# Shaping a nanobody against a bacterial rhodanese-related sulfurtransferase

The target, a rhodanese-related sulfurtransferase from bacteria: MMTTLTLSSDELVRRAKARIESLTAEDAVALLDDPGTRFVDLRDVRELQREGTVPGALHCPRGMLEFWVDPDSPYHKEAFDTGQRFVLFCALGHRSALATQQLVEMGFGPVCDIEGGFKAWREAGGAVDKKD

The starting nanobody, numbered sequentially along its chain: QVQLVESGGGMVQPGGSLRLSCAASGFTFSDYSMSWVRRAPGKGPEWVSDIIAKSGRTYYADSVKGRFTISRDNAKNTLYLQMNSLKPEDTALYYCVKLGTHIKSMGGSWGQGTQVTVSS

Predicted starting complex, target first:
């Protein structure tokens, strides 16, 4: 017997994308050296090890994000206490859409994500920092 | 050799307008995306706006959306920021920034800044 969900993951992502700002991967690549921009890699550590990441990106696992951004959390990271624009990304842009929506609801910003995620970043010719 | 010289700052009352300019030299201006970043007293750099060279798209911080307009004139090697409906919280030193490089140093990619002061 399969559980029937009242709200699918695809519909959650669609709703999130309607409420957030996204950069095209091409535009995101142009921002790599912008001192007003901080890239945040939400992917699992094994994805970073396998595929690399955006140079200079902060690695923040998706499961910790809300706690790292909250100044009242014991897990708070001061890297989020700047006036920079935070550009979140995951592999394909789905996890990052949900994460960006959550941060917007918390009142955190400026925040956006990369349409199409790290895959689109690579296809646009973005630089990659790869361990190995 | 990259030079960015900002101008057009000054003192203005709340609700007023200013137009900042950034004269660029030492590189092919039209090839590079540009940004405005500001620094208020006691604060680190705050992103304001970008204009992307290839796509022509512009992006704005929420705090300035609808009030500020970034533009460029590639024939004059000049970046602009039109600032309308200015607020005291816009008081800052405004910097022009050349994007899209792997320069680790801040010196060749930033201008000296132009002061904007909004007070009654």
């Amino acid at each position: 017997m399969m559980t029937t969900l009242t709200l699918s993951s695809d519909e959650l992502v669609r709703r999130a994308k309607a409420r957030i700002e996204s950069l095209t991967a091409e535009d995101a690549v142009a921002l790599l050296d912008d001192p007003g921009t901080r890239f945040v890699d939400l992917r699992d550590v094994r994805e970073l090890q396998r595929e690399g990441t955006v140079p200079g990106a902060l690695h923040c696992p998706r499961g910790m994000l809300e706690f790292w951004v909250d100044p009242d959390s014991p897990y708070h990271k001061e890297a989020f206490d700047t006036g920079q624009r935070f550009v979140l990304f995951c592999a394909l842009g789905h996890r990052s859409a949900l994460a960006t929506q959550q941060l917007v609801e918390m009142g955190f910003g400026p925040v956006c994500d990369i349409e199409g995620g790290f895959k689109a970043w690579r296809e646009a010719g973005g630089a990659v920092d790869k361990k190995d | 050799q990259v030079q960015l010289v900002e101008s057009g700052g000054g003192m203005v009352q709340p609700g007023g307008s200013l137009r900042l300019s950034c004269a660029a030299s030492g590189f092919t201006f039209s090839d590079y995306s540009m940004s405005w970043v500001r620094r208020a007293p006691g604060k680190g750099p705050e992103w304001v706006s970008d204009i992307i060279a290839k796509s022509g798209r512009t992006y704005y911080a929420d705090s300035v959306k609808g009030r500020f307009t970034i533009s460029r004139d590639n024939a004059k090697n000049t970046l602009y920021l039109q600032m309308n409906s200015l607020k005291p919280e816009d008081t800052a030193l405004y910097y022009c920034v050349k994007l899209g490089t792997h320069i680790k140093s801040m010196g060749g990619s930033w201008g000296q800044g132009t002061q904007v002061t909004v007070s009654s």

All structures and binding outcomes here are model predictions, so experiments might show otherwise.

## CDR1, CDR2 and the target helix

Does S33I/I52R/S55F weaken or strengthen the binder's association with the target? It is predicted to weaken it. In the starting design, our first template, CDR2's Ile52 rests against Asp27 and Ala30 of a target helix, Ser55 hydrogen-bonds to that aspartate, and CDR1's Ser33 grazes target Ala30. The variant cannot be placed reliably on the target. Three larger side chains may crowd the helix, and phenylalanine cannot replace serine's hydrogen bond, but no single mutation can be blamed.

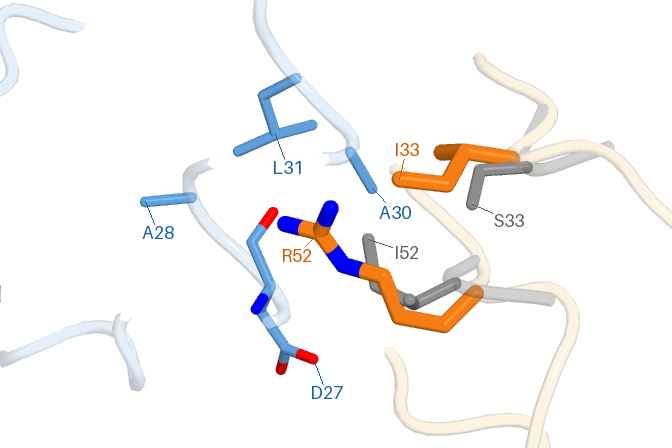
I52R and S33I laid onto the template's pose near target Asp27, Ala30 and Leu31, with old side chains gray, new ones orange and target residues blue. The close-ups each come from a single predicted structure, whose polar contacts are dashed; only those that persist from model to model count as bonds in the text.

Does S33W compromise binding relative to the template? Yes, modelled binding drops. Binder Ser33 only brushes target Ala30, yet with tryptophan there, no convincing complex emerges. Light contact need not mean spare room, and the large indole ring probably does not fit.

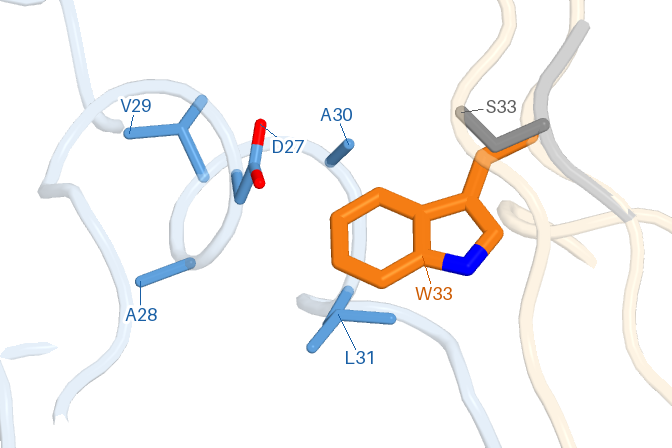
S33W laid onto the template's pose, beside target residues Asp27 to Leu31.

Would R57Y/L99Y/T101K make the binder better? Probably not; the prediction is worse. In the template, CDR2's Arg57 forms a salt bridge with target Asp27 and a hydrogen bond with target Thr24. In CDR3, Leu99 lies against target Asp34, while Thr101 has no steady partner. The variant's binding mode is uncertain. Losing the salt bridge could hurt, as could extra bulk in CDR3.

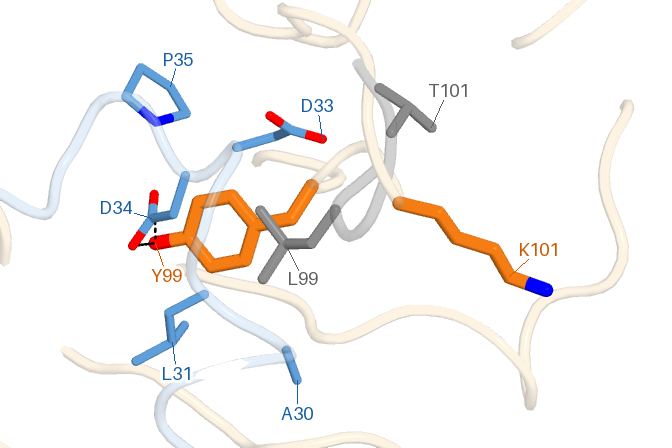
L99Y and T101K near target Ala30, Leu31, Asp33 and Asp34.

Is R57K a good or a bad idea for binding? A bad one, as predicted affinity falls. Lysine keeps the positive charge, but the binder no longer settles into a reliable pose. Arginine reaches farther and donates hydrogen bonds in several directions, which may be why it can engage target Thr24 and Asp27 together. Charge alone seems insufficient.

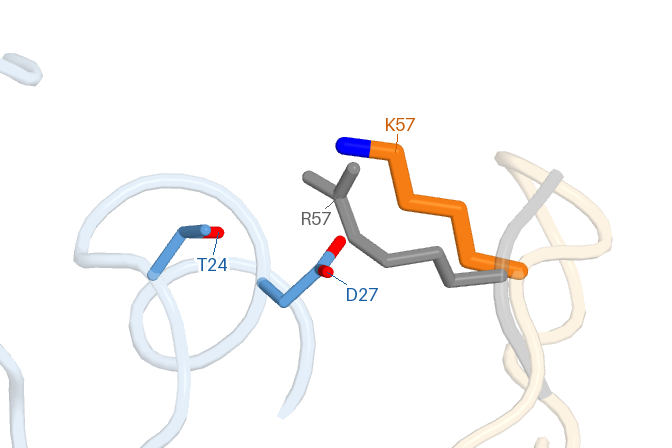
R57K beside target Thr24 and Asp27.

## Where CDR3 meets the end of the helix

Would T58M/L99I/T101A be a gain or a loss for binding? A large predicted gain, and this variant becomes the template. Where binder Leu99 touched only target Asp34, Ile99 also reaches target Leu31, a natural partner for a hydrophobic side chain. Binder Ala101 just grazes target Asp33, and CDR2's position 58 makes no steady contact before or after. Meanwhile, binder Asp50 and Ile52 lose their packing against target Leu31 and Ala30, respectively. This variant alone cannot tell us which mutation matters most.

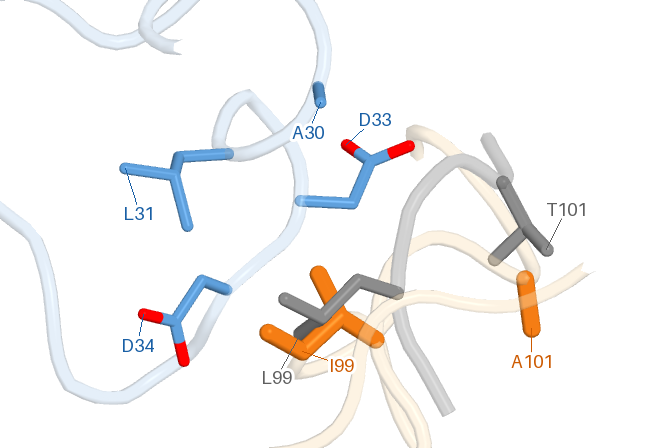
L99I and T101A among target Ala30, Leu31, Asp33 and Asp34.

What would you expect from I99K? Expect much weaker binding. Binder Ile99 nestles against target Leu31 and Asp34, whereas the lysine variant has no dependable pose. The nearby target aspartates make a positive charge look attractive, but this spot seems to need compact, nonpolar packing.

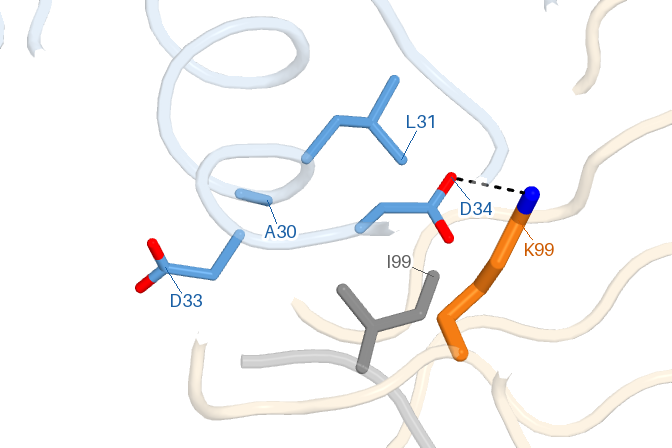
I99K near target Leu31, Asp33 and Asp34.

Does I99L weaken or strengthen the association? It weakens it greatly in the model. Leucine touches target Leu31 and Asp34 just as isoleucine does, and binder Asp50 even regains its contact with that Leu31, so the contacts do not explain the drop. Isoleucine branches closer to the backbone, which might improve the fit or steady CDR3. Because it changes only one position, this reversal points to Ile99 as a major part of the earlier gain.

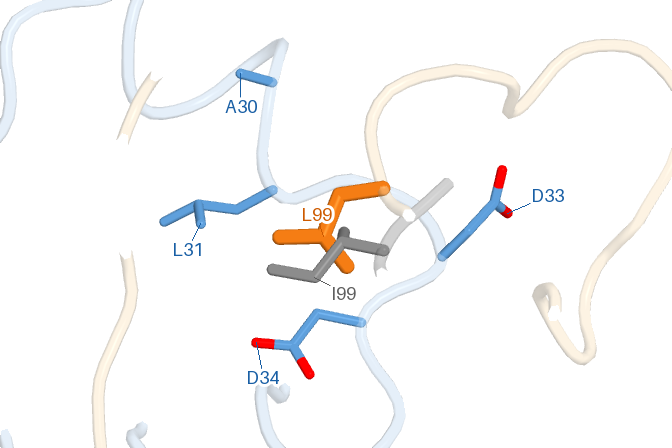
I99L beside target Leu31 and Asp34.

Does I99R/I103T/M106G compromise binding? Yes, predicted binding is far worse, and no trustworthy pose is found. In the template's CDR3, Ile103 skims target Asp33 and Pro55, and Met106 skims the same aspartate. Given the lysine result, swapping the well-packed Ile99 for another long, charged residue is the likeliest cause, though the three effects are not separated here.

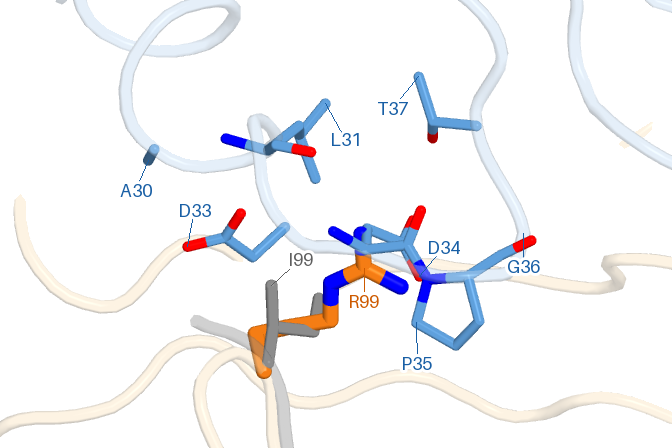
I99R laid onto the template's pose, near target Leu31, Asp33, Asp34 and Pro35.

## CDR3 and the target's Asp33 loop

Would I103T alone make the binder better? Probably, yes: the prediction improves, and Thr103 joins the template. Isoleucine's faint contacts with target Asp33 and Pro55 give way to no steady contact at all, so no new interaction explains the gain. A smaller, more polar residue may simply suit the edge of the interface. A helpful mutation can evidently hide inside a losing combination.

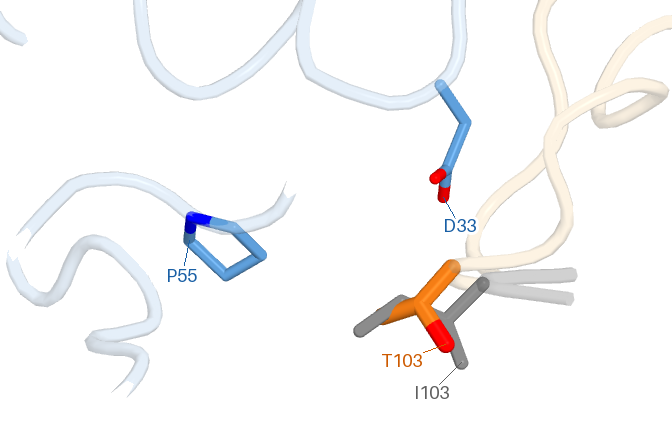
I103T with target Asp33 and Pro55.

How about G100H: good idea or bad? Good, since computed affinity rises, and the template takes on His100. Glycine hardly touched target Asp33. Histidine packs against it and hydrogen-bonds to it, both through the side chain and backbone to backbone. Nearby, binder Ala101 now rests on target Ala30, while binder Lys104 packs against target Leu32 and hydrogen-bonds to its backbone. Replacing a flexible glycine may help organize the whole loop.

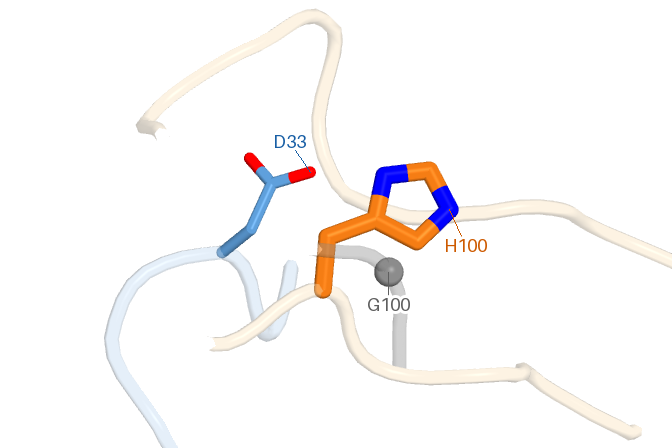
G100H beside target Asp33.

## CDR2 beside target Asp27

Would Y59F be a gain or a loss? A predicted loss. Binder Tyr59 lies against target Leu23 and Asp27 and hydrogen-bonds to the aspartate. Phenylalanine, lacking the hydroxyl, lets go of it and touches target Glu21 and Leu23. In CDR3, Thr103 gains a contact with target Pro55, but His100 and Lys104 lose their hydrogen bonds to the target. The hydroxyl may therefore help align the binder as a whole.

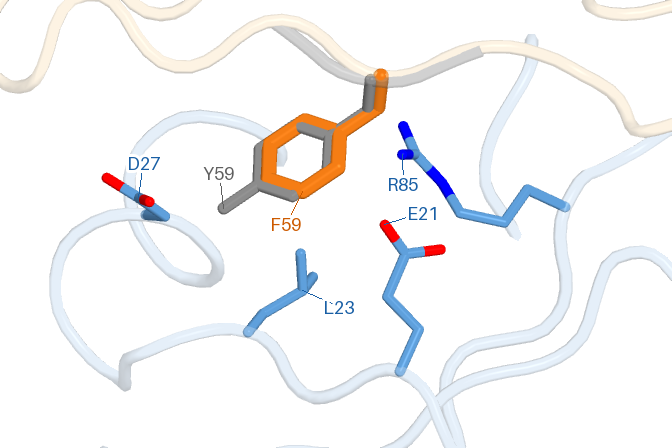
Y59F among target Glu21, Leu23, Asp27 and Arg85.

## Along the CDR3 loop

What should we expect if K104G is applied? Expect weaker binding. Binder Lys104 leans on target Leu32 and Pro55 and hydrogen-bonds to the leucine's backbone, while glycine makes no lasting contact. Binder His100 also loses its hydrogen bonds to target Asp33, and framework Trp47 leaves target Gln84. A salt bridge gained between binder Lys65 and target Glu21 apparently cannot compensate.

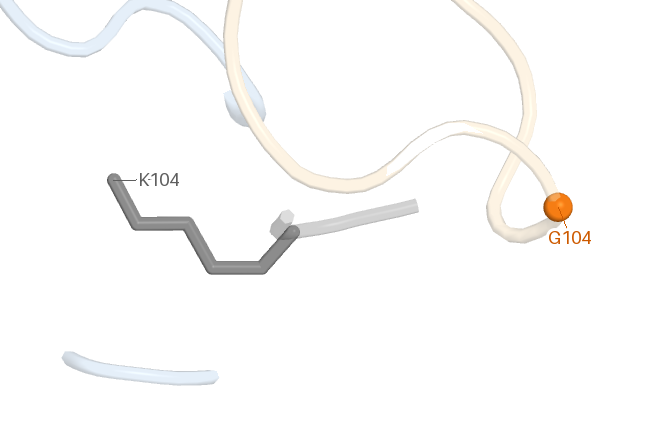
K104G with the template laid onto the variant's pose, and no target residue close enough to draw.

Does A101L weaken or strengthen the association? It weakens it, according to the model. Binder Ala101 sits against target Ala30, but leucine merely grazes target Asp33. Binder Ile99 loses touch with target Leu31, and binder His100 loses its hydrogen bonds to target Asp33. In exchange, the backbone of binder His102 bonds to that aspartate, and binder Lys65 pairs with target Glu21. Leucine is plausibly too large for alanine's place and shifts the loop.

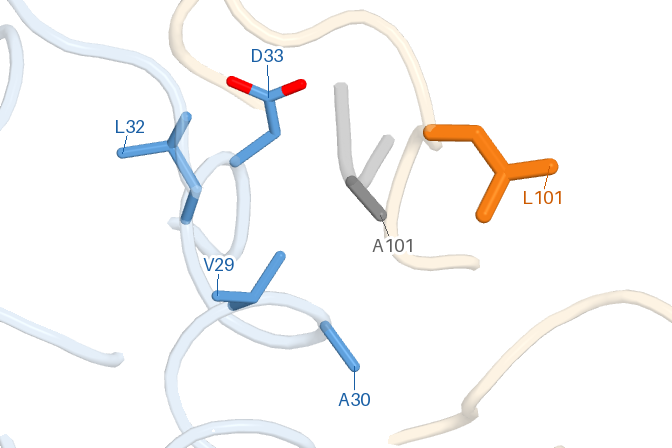
A101L near target Val29, Ala30, Leu32 and Asp33.

Does I99L/H100G/G108P compromise binding relative to the template? Yes, it is predicted to. Binder Leu99 keeps target Asp34 but misses Leu31, and binder Gly100 gives up histidine's hold on target Asp33. The backbone of binder Gly108 also hydrogen-bonded to that aspartate; proline, which has no backbone NH, rests on target Pro35 instead. Binder Lys104 loses its contacts too. Any of the three mutations could contribute.

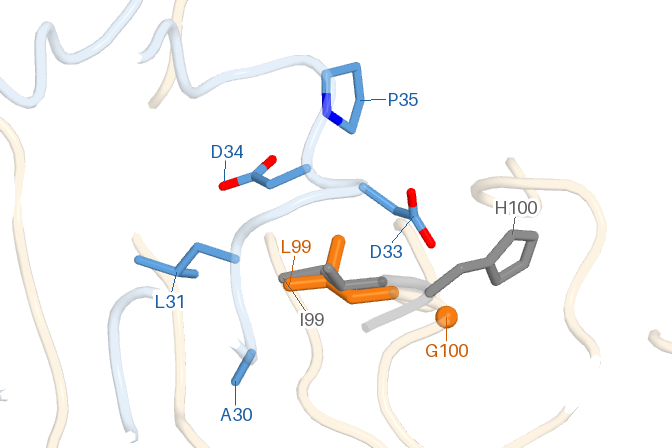
I99L and H100G beside target Leu31, Asp33, Asp34 and Pro35.

Would S33T/H100G/A101S make the binder better? Probably not; it looks far worse in the model. CDR1's Thr33 brushes target Ala30 and Leu31, adding little to serine's light touch. In CDR3, Gly100 and Ser101 only skim target Asp33, so histidine's hydrogen bonds and alanine's packing are gone. Binder Ile99 and Lys104 also part from target Leu31 and Leu32, respectively. A loosened CDR3 is a plausible explanation, though the blame cannot be divided.

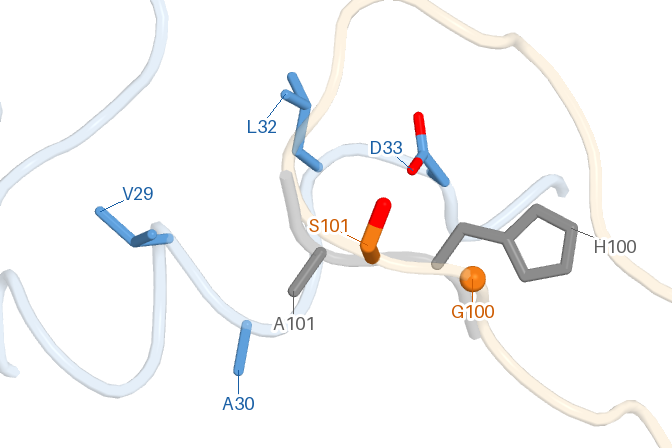
H100G and A101S near target Ala30, Leu32 and Asp33.

## The whole interface

The best design carries T58M/L99I/G100H/T101A/I103T. It is predicted to bind far better than the start, with a confidently modelled interface.

Its sequence: QVQLVESGGGMVQPGGSLRLSCAASGFTFSDYSMSWVRRAPGKGPEWVSDIIAKSGRMYYADSVKGRFTISRDNAKNTLYLQMNSLKPEDTALYYCVKIHAHTKSMGGSWGQGTQVTVSS

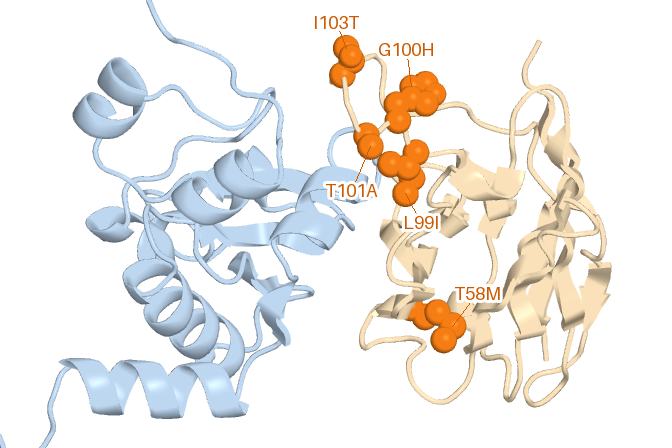
The final complex, with the target pale blue, the binder pale orange and side chains that differ from the start as orange spheres.

What does this target want from a binder? The predictions favor a CDR2 that surrounds target Asp27 with hydrogen-bond donors: Ser55, Arg57 and Tyr59, with Ile52 packed along the helix. Other binder contacts, untested by mutation, extend the interface. Trp47 lies against target Gly36, Gln84, Arg85 and Pro110, Asp50 pairs with target Arg85, and Val97 and Trp110 cover target Pro35.

In CDR3, they favor isoleucine specifically at 99, against target Leu31 and Asp34, and histidine at 100, which joins binder Ser105, Gly107 and Gly108 in hydrogen-bonding to target Asp33. They also prefer a small alanine at 101, threonine over isoleucine at 103, and a lysine at 104 that reaches the backbone of target Leu32.

They argue against bulk at binder positions 33 and 101, positive charge at 99, and glycine at 100 or 104. Even conservative swaps deserve caution, since R57K, Y59F and especially I99L all lower predicted binding.